Side-chain changes in a minibinder against a bacterial CENP-V/GFA domain-containing protein

Target sequence: MVTGRCQCGAIHYAAEGEPVYSALCHCSDCRMSAGAPMVGWALFAHDKVTIEGDPVTYQSSDNATRHFCGTCGTGLFYTNPTVFPGMIDIQSATLDDQSAFPPAVHVQYAEAAPWMAAAHDLPRFDRYPSD

Starting minibinder: SLKYQLELILKMIRYLQEKLDEFDRREENGDISDDDRETKRQIMNQYEIAKFIYPRKLRRMEEEERRQ

Structure prediction before any mutation:
């Protein structure tokens, strides 16, 4: 049993069991939607996920719906009943336990920002650069 | 459970294959719109992910059973 929420807490969820998969998506739609260089997804059977609160929705294509918090803007879910009926994709960065479902694969990497492959080579600071 | 997840992935693969076959027949008949092409692309992407994931979860289940 894992839990997650939007930044402000108006929407929270619980997911039972393990996801079908956990992945990092680099497609332009995901990058634009989240304002982020990639988005983590954990795909669950919808009946294993309980949601409290009322996400706002955006129809990103004829069949695809993005669900987000109307108060704080946090992206939470993606549904597509034509592509995976009865399933829900959870944005894994919204999980309370970030160690629960590490991603197993990058998808749509052809659309990744050109600097993404070298991102791990950048200098890293545990906090700010003064240590 | 891993067994439940594997059964779910197999159902997804079969469903997605049937949808791709239907789109192929519609394309042969000239009965496919731009929205249909986008939907087919989404289905193909999900199909490839499911086929990639299935053998990896199967190996995990087999390894866990060996440790019992």
């Amino acid at each position: 049993m894992v839990t997650g929420r939007c930044q402000c807490g108006a929407i929270h969820y619980a997911a039972e069991g393990e996801p079908v998969y956990s992945a990092l998506c680099h497609c332009s739609d995901c990058r634009m939607s989240a304002g982020a260089p990639m988005v983590g997804w954990a795909l669950f059977a919808h009946d294993k996920v309980t949601i409290e609160g009322d996400p706002v929705t955006y129809q990103s294509s004829d069949n695809a719906t993005r669900h987000f918090c109307g108060t704080c803007g946090t992206g939470l879910f993606y549904t597509n009943p034509t592509v995976f009926p009865g399933m829900i994709d959870i944005q894994s960065a919204t999980l309370d336990d970030q160690s629960a479902f590490p991603p197993a694969v990058h998808v749509q990497y052809a659309e990744a920002a050109p600097w993404m492959a070298a991102a791990h080579d950048l200098p890293r600071f545990d906090r700010y650069p003064s240590d | 459970s891993l067994k439940y997840q594997l059964e779910l992935i197999l159902k997804m693969i079969r469903y997605l294959q049937e949808k791709l076959d239907e789109f192929d027949r519609r394309e042969e008949n000239g009965d496919i719109s731009d929205d249909d092409r986008e939907t087919k692309r989404q289905i193909m992407n999900q199909y490839e992910i499911a086929k990639f994931i299935y053998p990896r979860k199967l190996r995990r289940m087999e390894e866990e059973e060996r440790r019992q």

All structures and effects on binding below are computational predictions, and none is measured.

The starting design serves as the template, and the first variant makes I9->D and I49->Y. In helix 1, I9 rests on target V20, while in helix 2, I49 meets target Y21 and V107. Predicted affinity is far worse, and no reliable bound arrangement emerges. A charge against valine or a bulky ring in place of isoleucine could each be responsible.

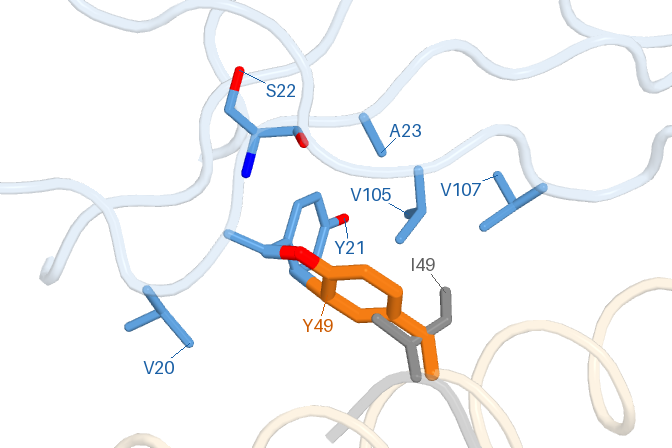
I49->Y near target Y21, V105 and V107, with the old side chain gray, the new one orange and target residues blue. Each close-up shows one of several predicted models, with close polar atoms joined by dashes; some don't hold up in repeat predictions, and the text doesn't count them.

Next come L2->R and R60->Q. L2 only grazes target E18, with which R60 forms a salt bridge. The computed call is that binding is about flat. R2 also grazes E18, and Q60 has no lasting contact, suggesting that the salt bridge contributes little. The template stays.

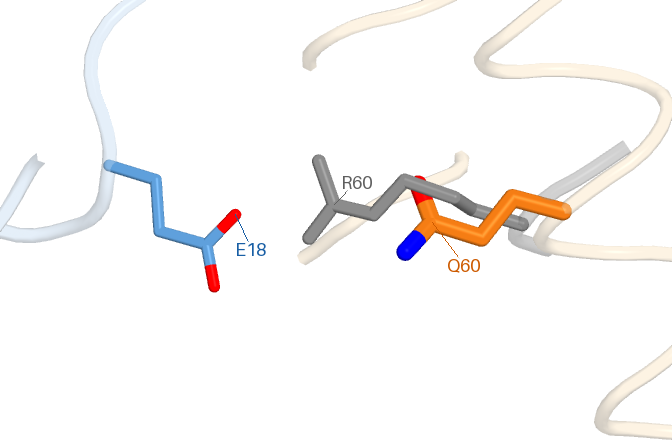
R60->Q beside target E18.

L8->Q and I43->F alter a leucine lying on target V20 and M87 and an isoleucine just brushing target T82 and V83. The pair likely disfavors complex formation. F43 settles against T82 and V83, but Q8 hardly reaches its partners. A polar amide is probably a poor match for that nonpolar patch.

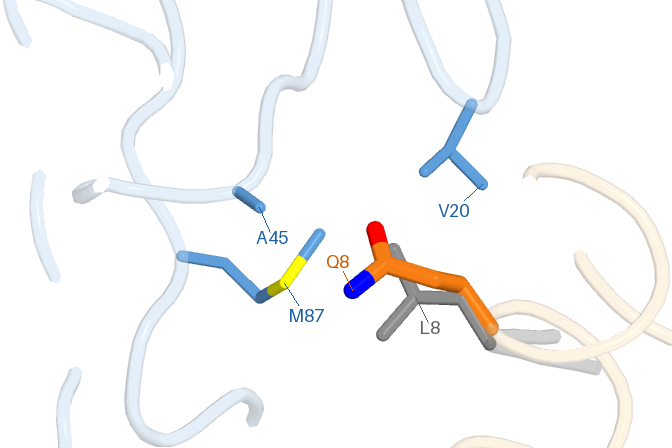
L8->Q with target V20, A45 and M87.

Another variant combines Y15->E with I43->W. Y15 hydrogen-bonds to the backbone of target T82 and leans on target P85, while I43 makes only light contact. The predicted result is a loss relative to the template. W43 packs against T82 and V83 and hydrogen-bonds to T82, but E15 gives up the tyrosine's bond and most of its packing. Binder T39 also loses its bond to target N63. The tryptophan's gains apparently do not cover these losses.

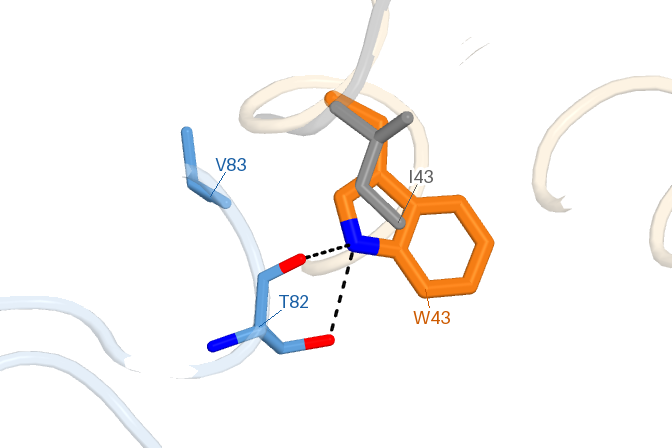
I43->W with target T82 and V83.

Here T39->Y and Q42->W are examined. T39 hydrogen-bonds to target N63, and Q42 to target S61 and N80. Modelled binding is greatly diminished, with no dependable placement of the binder. Two large rings plausibly crowd a site suited to smaller polar groups.

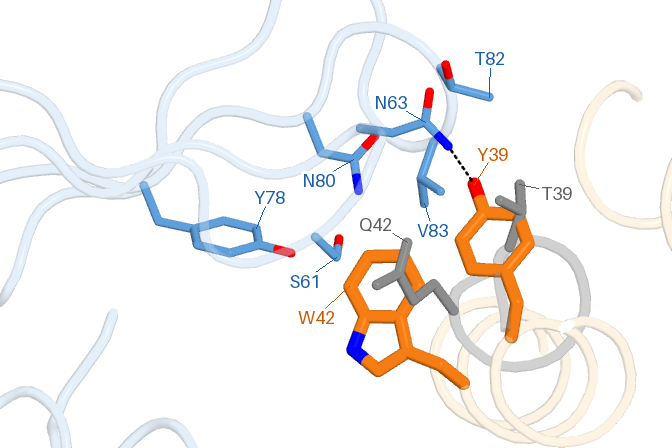
Q42->W and T39->Y near target S61, N63 and N80.

The following variant carries L8->Y, L16->M and Q42->A. L8 lies on target V20 and M87, L16 on target V83, and Q42 bonds to target S61 and N80. Predicted affinity falls steeply. Y8 instead contacts target A45 and hydrogen-bonds to D47, M16 makes only glancing contact, and A42 has no side-chain group for hydrogen bonding. Weakening both helices' contacts at once may explain the drop.

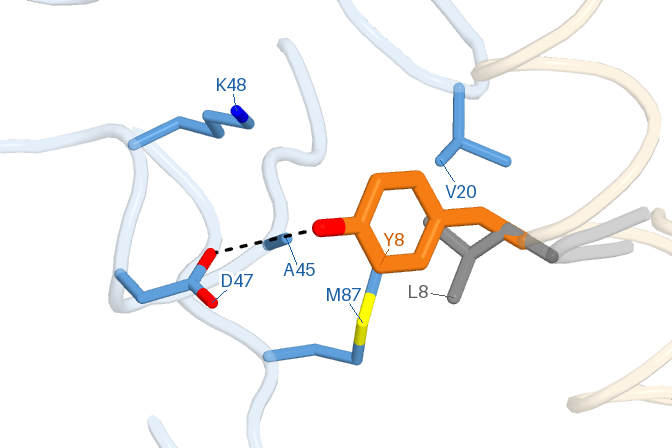
L8->Y with target V20, A45, D47 and M87.

I9->T, R41->M and I49->Q come together. The isoleucines cover target V20, Y21 and V107, whereas R41 has no regular partner. The computed call is that binding is sharply down, and the complex cannot be modelled with confidence. Both isoleucines become polar, which probably leaves that hydrophobic surface poorly matched.

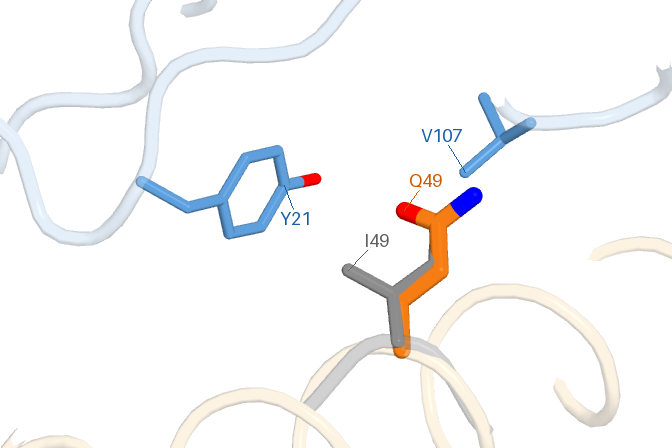
I49->Q, overlaid on the template's pose, with target Y21 and V107.

L8->K replaces the leucine on target V20 and M87, and Q46->N shortens a glutamine that hydrogen-bonds to target Y21 and packs against Y21, V83 and F84. Together they likely disfavor complex formation strongly. K8 scarcely meets the nonpolar patch, and N46 keeps the hydrogen bond but loses the packing on Y21. A charge at 8 and reduced reach at 46 are both plausible costs.

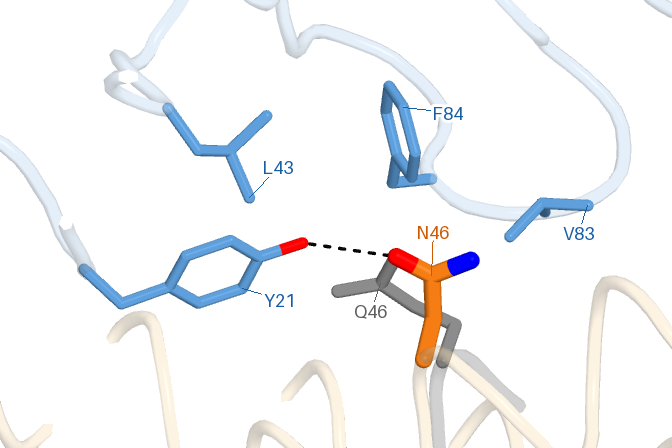
Q46->N with target Y21, V83 and F84.

L2->F and I43->K change residues in slight contact with the target, L2 at E18 and I43 at T82 and V83. The predicted result is a large loss relative to the template. F2 finds no stable partner, K43 lies against T82 and V83, and the bond from binder T39 to target N63 disappears. Lysine may be unwelcome beside valine, but the contacts do not explain so large a loss.

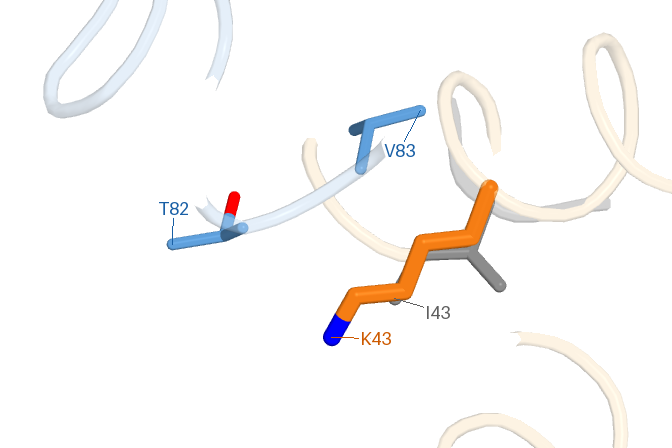
I43->K with target T82 and V83.

Here Q46->L and R60->V are examined, replacing the glutamine bonded to target Y21 and the arginine paired with target E18. Modelled binding is diminished. L46 still packs against target Y21, V83 and F84, without the hydrogen bond, and V60 is out of contact. Binder T39 and Q42 also lose their bonds to target N63 and S61. Since R60->Q was tolerated, branched leucine may be seating helix 2 less well, although valine could share the blame.

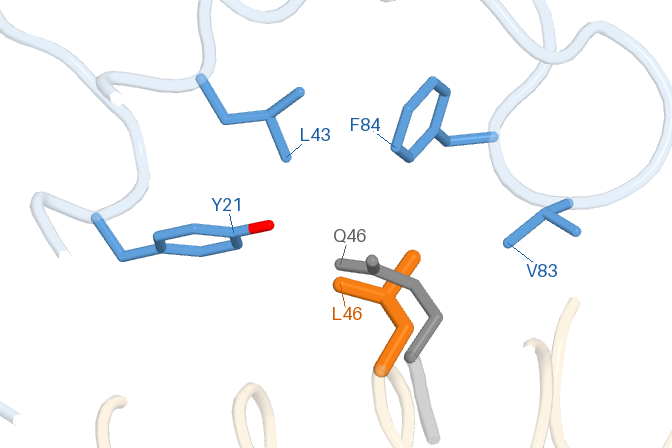
Q46->L with target Y21, V83 and F84.

The next variant makes F23->L, Q42->E and Q46->M. F23 has no consistent target contact, Q42 bonds to target S61 and N80, and Q46 to target Y21. Predicted affinity is roughly maintained, so the template is unchanged. L23 stays out of contact, while E42 bonds to target N63 and rests on V83. M46 preserves the packing on Y21, V83 and F84, suggesting that a long, unbranched side chain matters more here than the hydrogen bond.

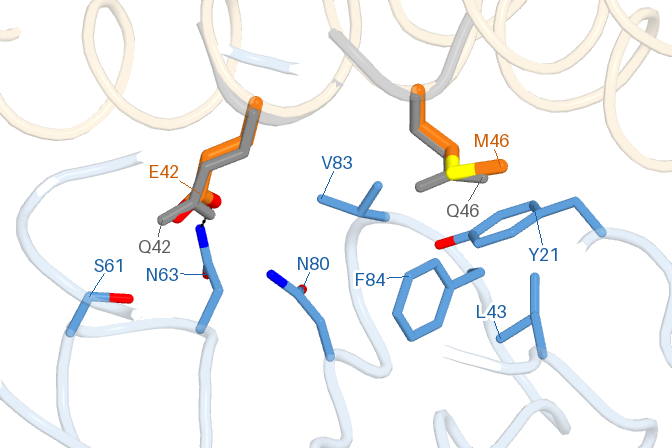
Q46->M and Q42->E with target Y21, N63, V83 and F84.

Y4->H and L8->I alter helix 1, where Y4 leans on target K48 and L8 on target V20 and M87. The computed call is that binding is essentially flat, and neither is adopted. H4 loses touch with the target, and I8 retains M87. The K48 contact seems dispensable, and a leucine-sized aliphatic residue appears sufficient at 8.

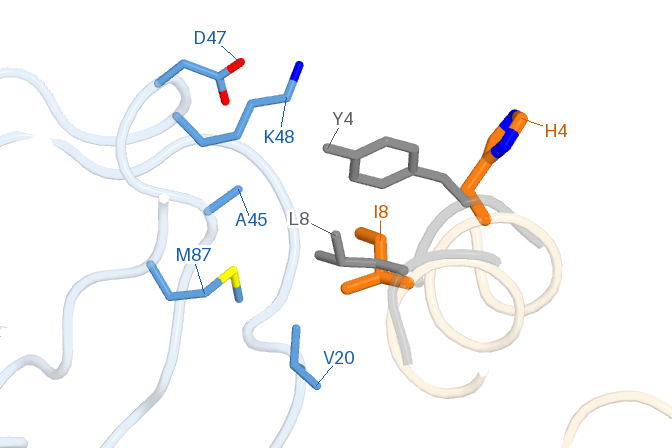
L8->I and Y4->H near target V20, K48 and M87.

Q42->T, I43->T and I49->F all lie in helix 2. Q42 bonds to target S61 and N80, I43 skims target T82 and V83, and I49 sits on target Y21 and V107. The combination likely disfavors complex formation heavily, yielding no trustworthy pose. Tyrosine, glutamine and phenylalanine at 49 have all accompanied this outcome. That hints at a need for isoleucine's shape, though none is tested alone.

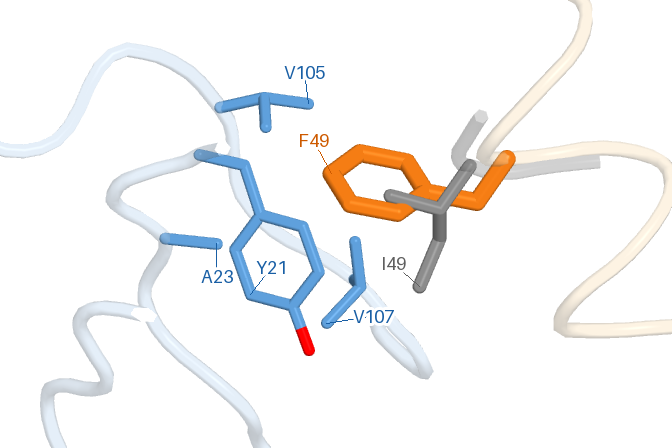
I49->F near target Y21, V105 and V107.

Another variant combines Q5->L, D35->S and Q42->E. Q5 hydrogen-bonds to the backbone of target E18 and V20, D35 sits close to the like charge of target D62, and Q42 bonds to target S61 and N80. The predicted result is a gain over the template. L5 packs against E18 and V20, S35 hydrogen-bonds to D62, and E42 engages target N63 and V83. Binder M12 also reaches V20. Relief of charge repulsion and more hydrophobic cover are likely reasons, but no substitution can be credited separately. This variant becomes the template.

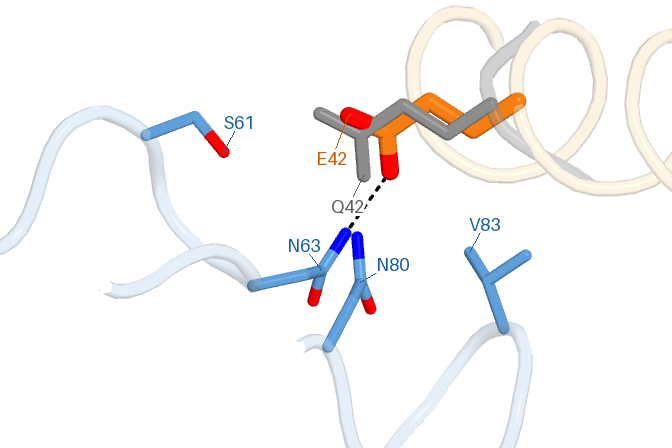
Q42->E with target S61, N63, N80 and V83.

Here A50->L and F52->Y are examined on the new template. A50 has no persistent contact, and F52 lies on target V105. Modelled binding is enhanced. L50 reaches target Y21, and Y52 keeps the V105 contact. In helix 1, L8 and M12 leave target V20, and M12 joins L8 on target M87. Extra packing around Y21 is a plausible reason, though the tyrosine may contribute. Both substitutions enter the template.

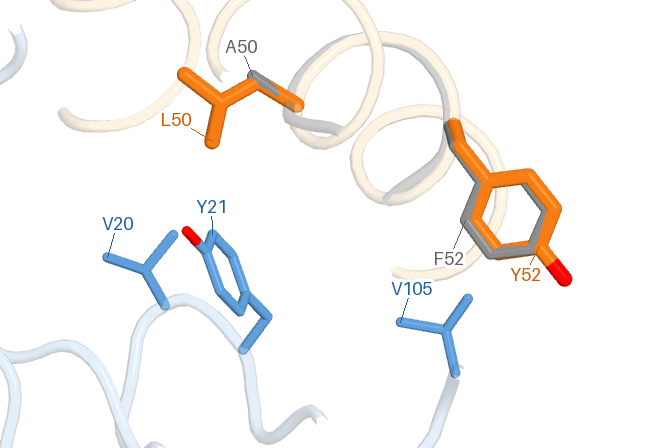
F52->Y and A50->L with target Y21 and V105.

L2->R and L8->F follow. L2 just brushes target E18, and L8 rests on target M87. Predicted affinity worsens. R2 is out of contact, while F8 spreads over target V20, A45 and M87. However, binder Y4 parts from target K48, and both L5 and R60 part from E18. As L2->R was tolerated earlier, the larger ring may be displacing its neighbors.

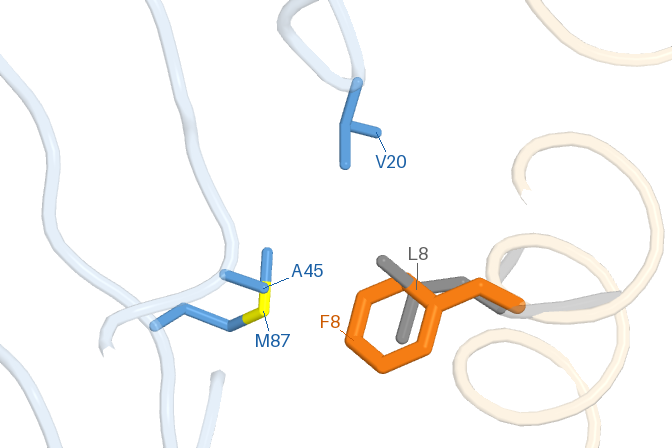
L8->F with target V20, A45 and M87.

The next variant carries L10->E, K19->M and I43->V. Neither L10 nor K19 holds a target contact, and I43 grazes target V83. The computed call is that binding is about flat, so the template stands. E10 remains unengaged, M19 skims target T82, and V43 grazes V83 as before. These changes probably stay too peripheral to matter.

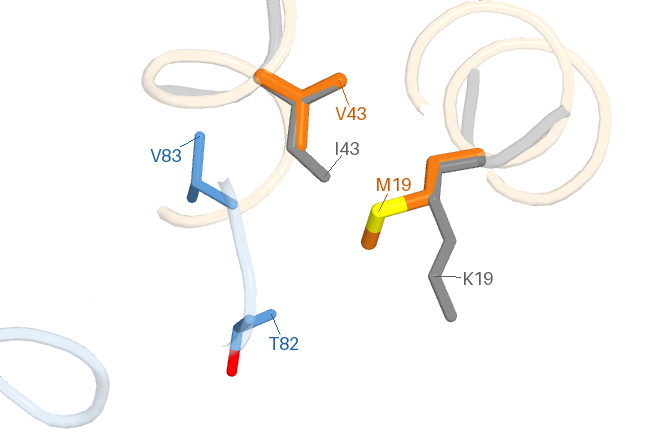
I43->V and K19->M near target T82 and V83.

T39->N replaces the threonine bonded to target N63, and I53->W replaces an isoleucine on target Y21. The pair likely disfavors complex formation by a wide margin. N39 keeps the bond, and W53 extends from Y21 to target A104 and V105, while binder E42 loses its packing on target V83. Tryptophan's bulk may unsettle helix 2, but the contacts alone do not account for the size of the loss.

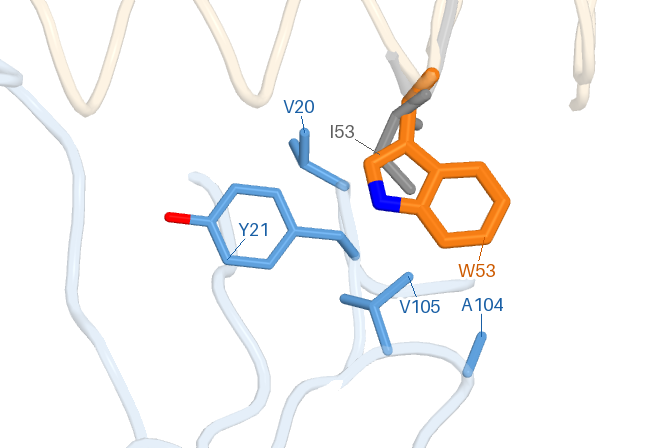
I53->W with target Y21, A104 and V105.

I43->V and Q46->M are then paired. I43 lightly touches target V83, while Q46 bonds to target Y21 and packs against V83 and F84. The predicted result is near parity with the template. V43 behaves like isoleucine, and M46 trades the hydrogen bond for packing on Y21, a contact that binder L50 loses. The exchanges seem to balance, and neither substitution is kept.

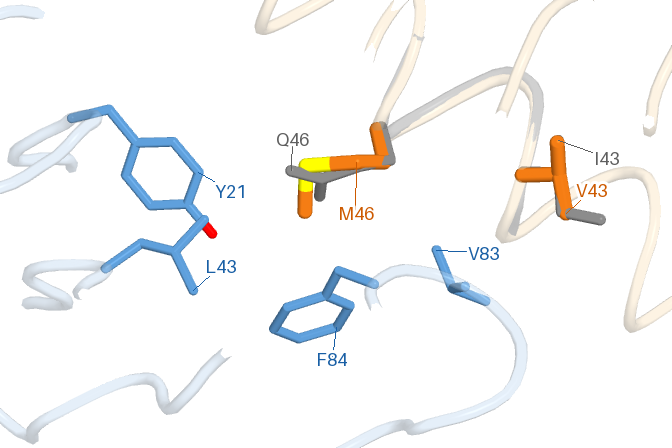
Q46->M and I43->V with target Y21, V83 and F84.

The best design overall carries Q5->L, D35->S, Q42->E, A50->L and F52->Y. It is predicted to bind better than the starting minibinder, through a confidently modelled interface.

Final minibinder: SLKYLLELILKMIRYLQEKLDEFDRREENGDISDSDRETKREIMNQYEILKYIYPRKLRRMEEEERRQ

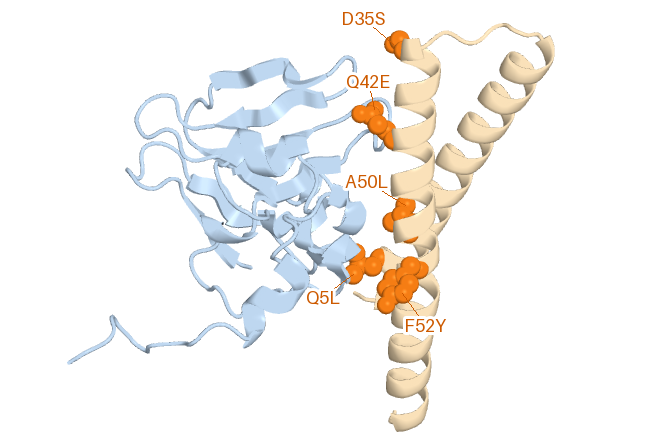
The final complex, with the target pale blue, the binder pale orange and side chains that differ from the start as orange spheres.

The predictions favor aliphatic cover for the target's V20, Y21 and M87. Helix 1 supplies L5 and I9 against V20, and L8 and M12 against M87, with isoleucine also tolerated at 8. Helix 2 gathers I49, L50 and I53 around target Y21 and places Y52 on target V105. Position 46 suits a long, unbranched glutamine or methionine that reaches target Y21, V83 and F84.

Along the target's loops, the predictions favor hydrogen bonding: Y15 to the T82 backbone, serine at 35 to D62 in place of a like charge, and T39 and E42 to N63. The contacts made by binder Y4 and R60 appear less important.

Because substitutions always come in groups, the cautions are inferences. The predictions argue against polar or charged residues at binder positions 8, 9 and 49, aromatic rings at 8, 39, 42, 49 and 53, shortening 42 or 46, and anything but a modest aliphatic side chain at 43. Larger residues often add contacts while predicted binding falls, so fit appears to count for more than bulk.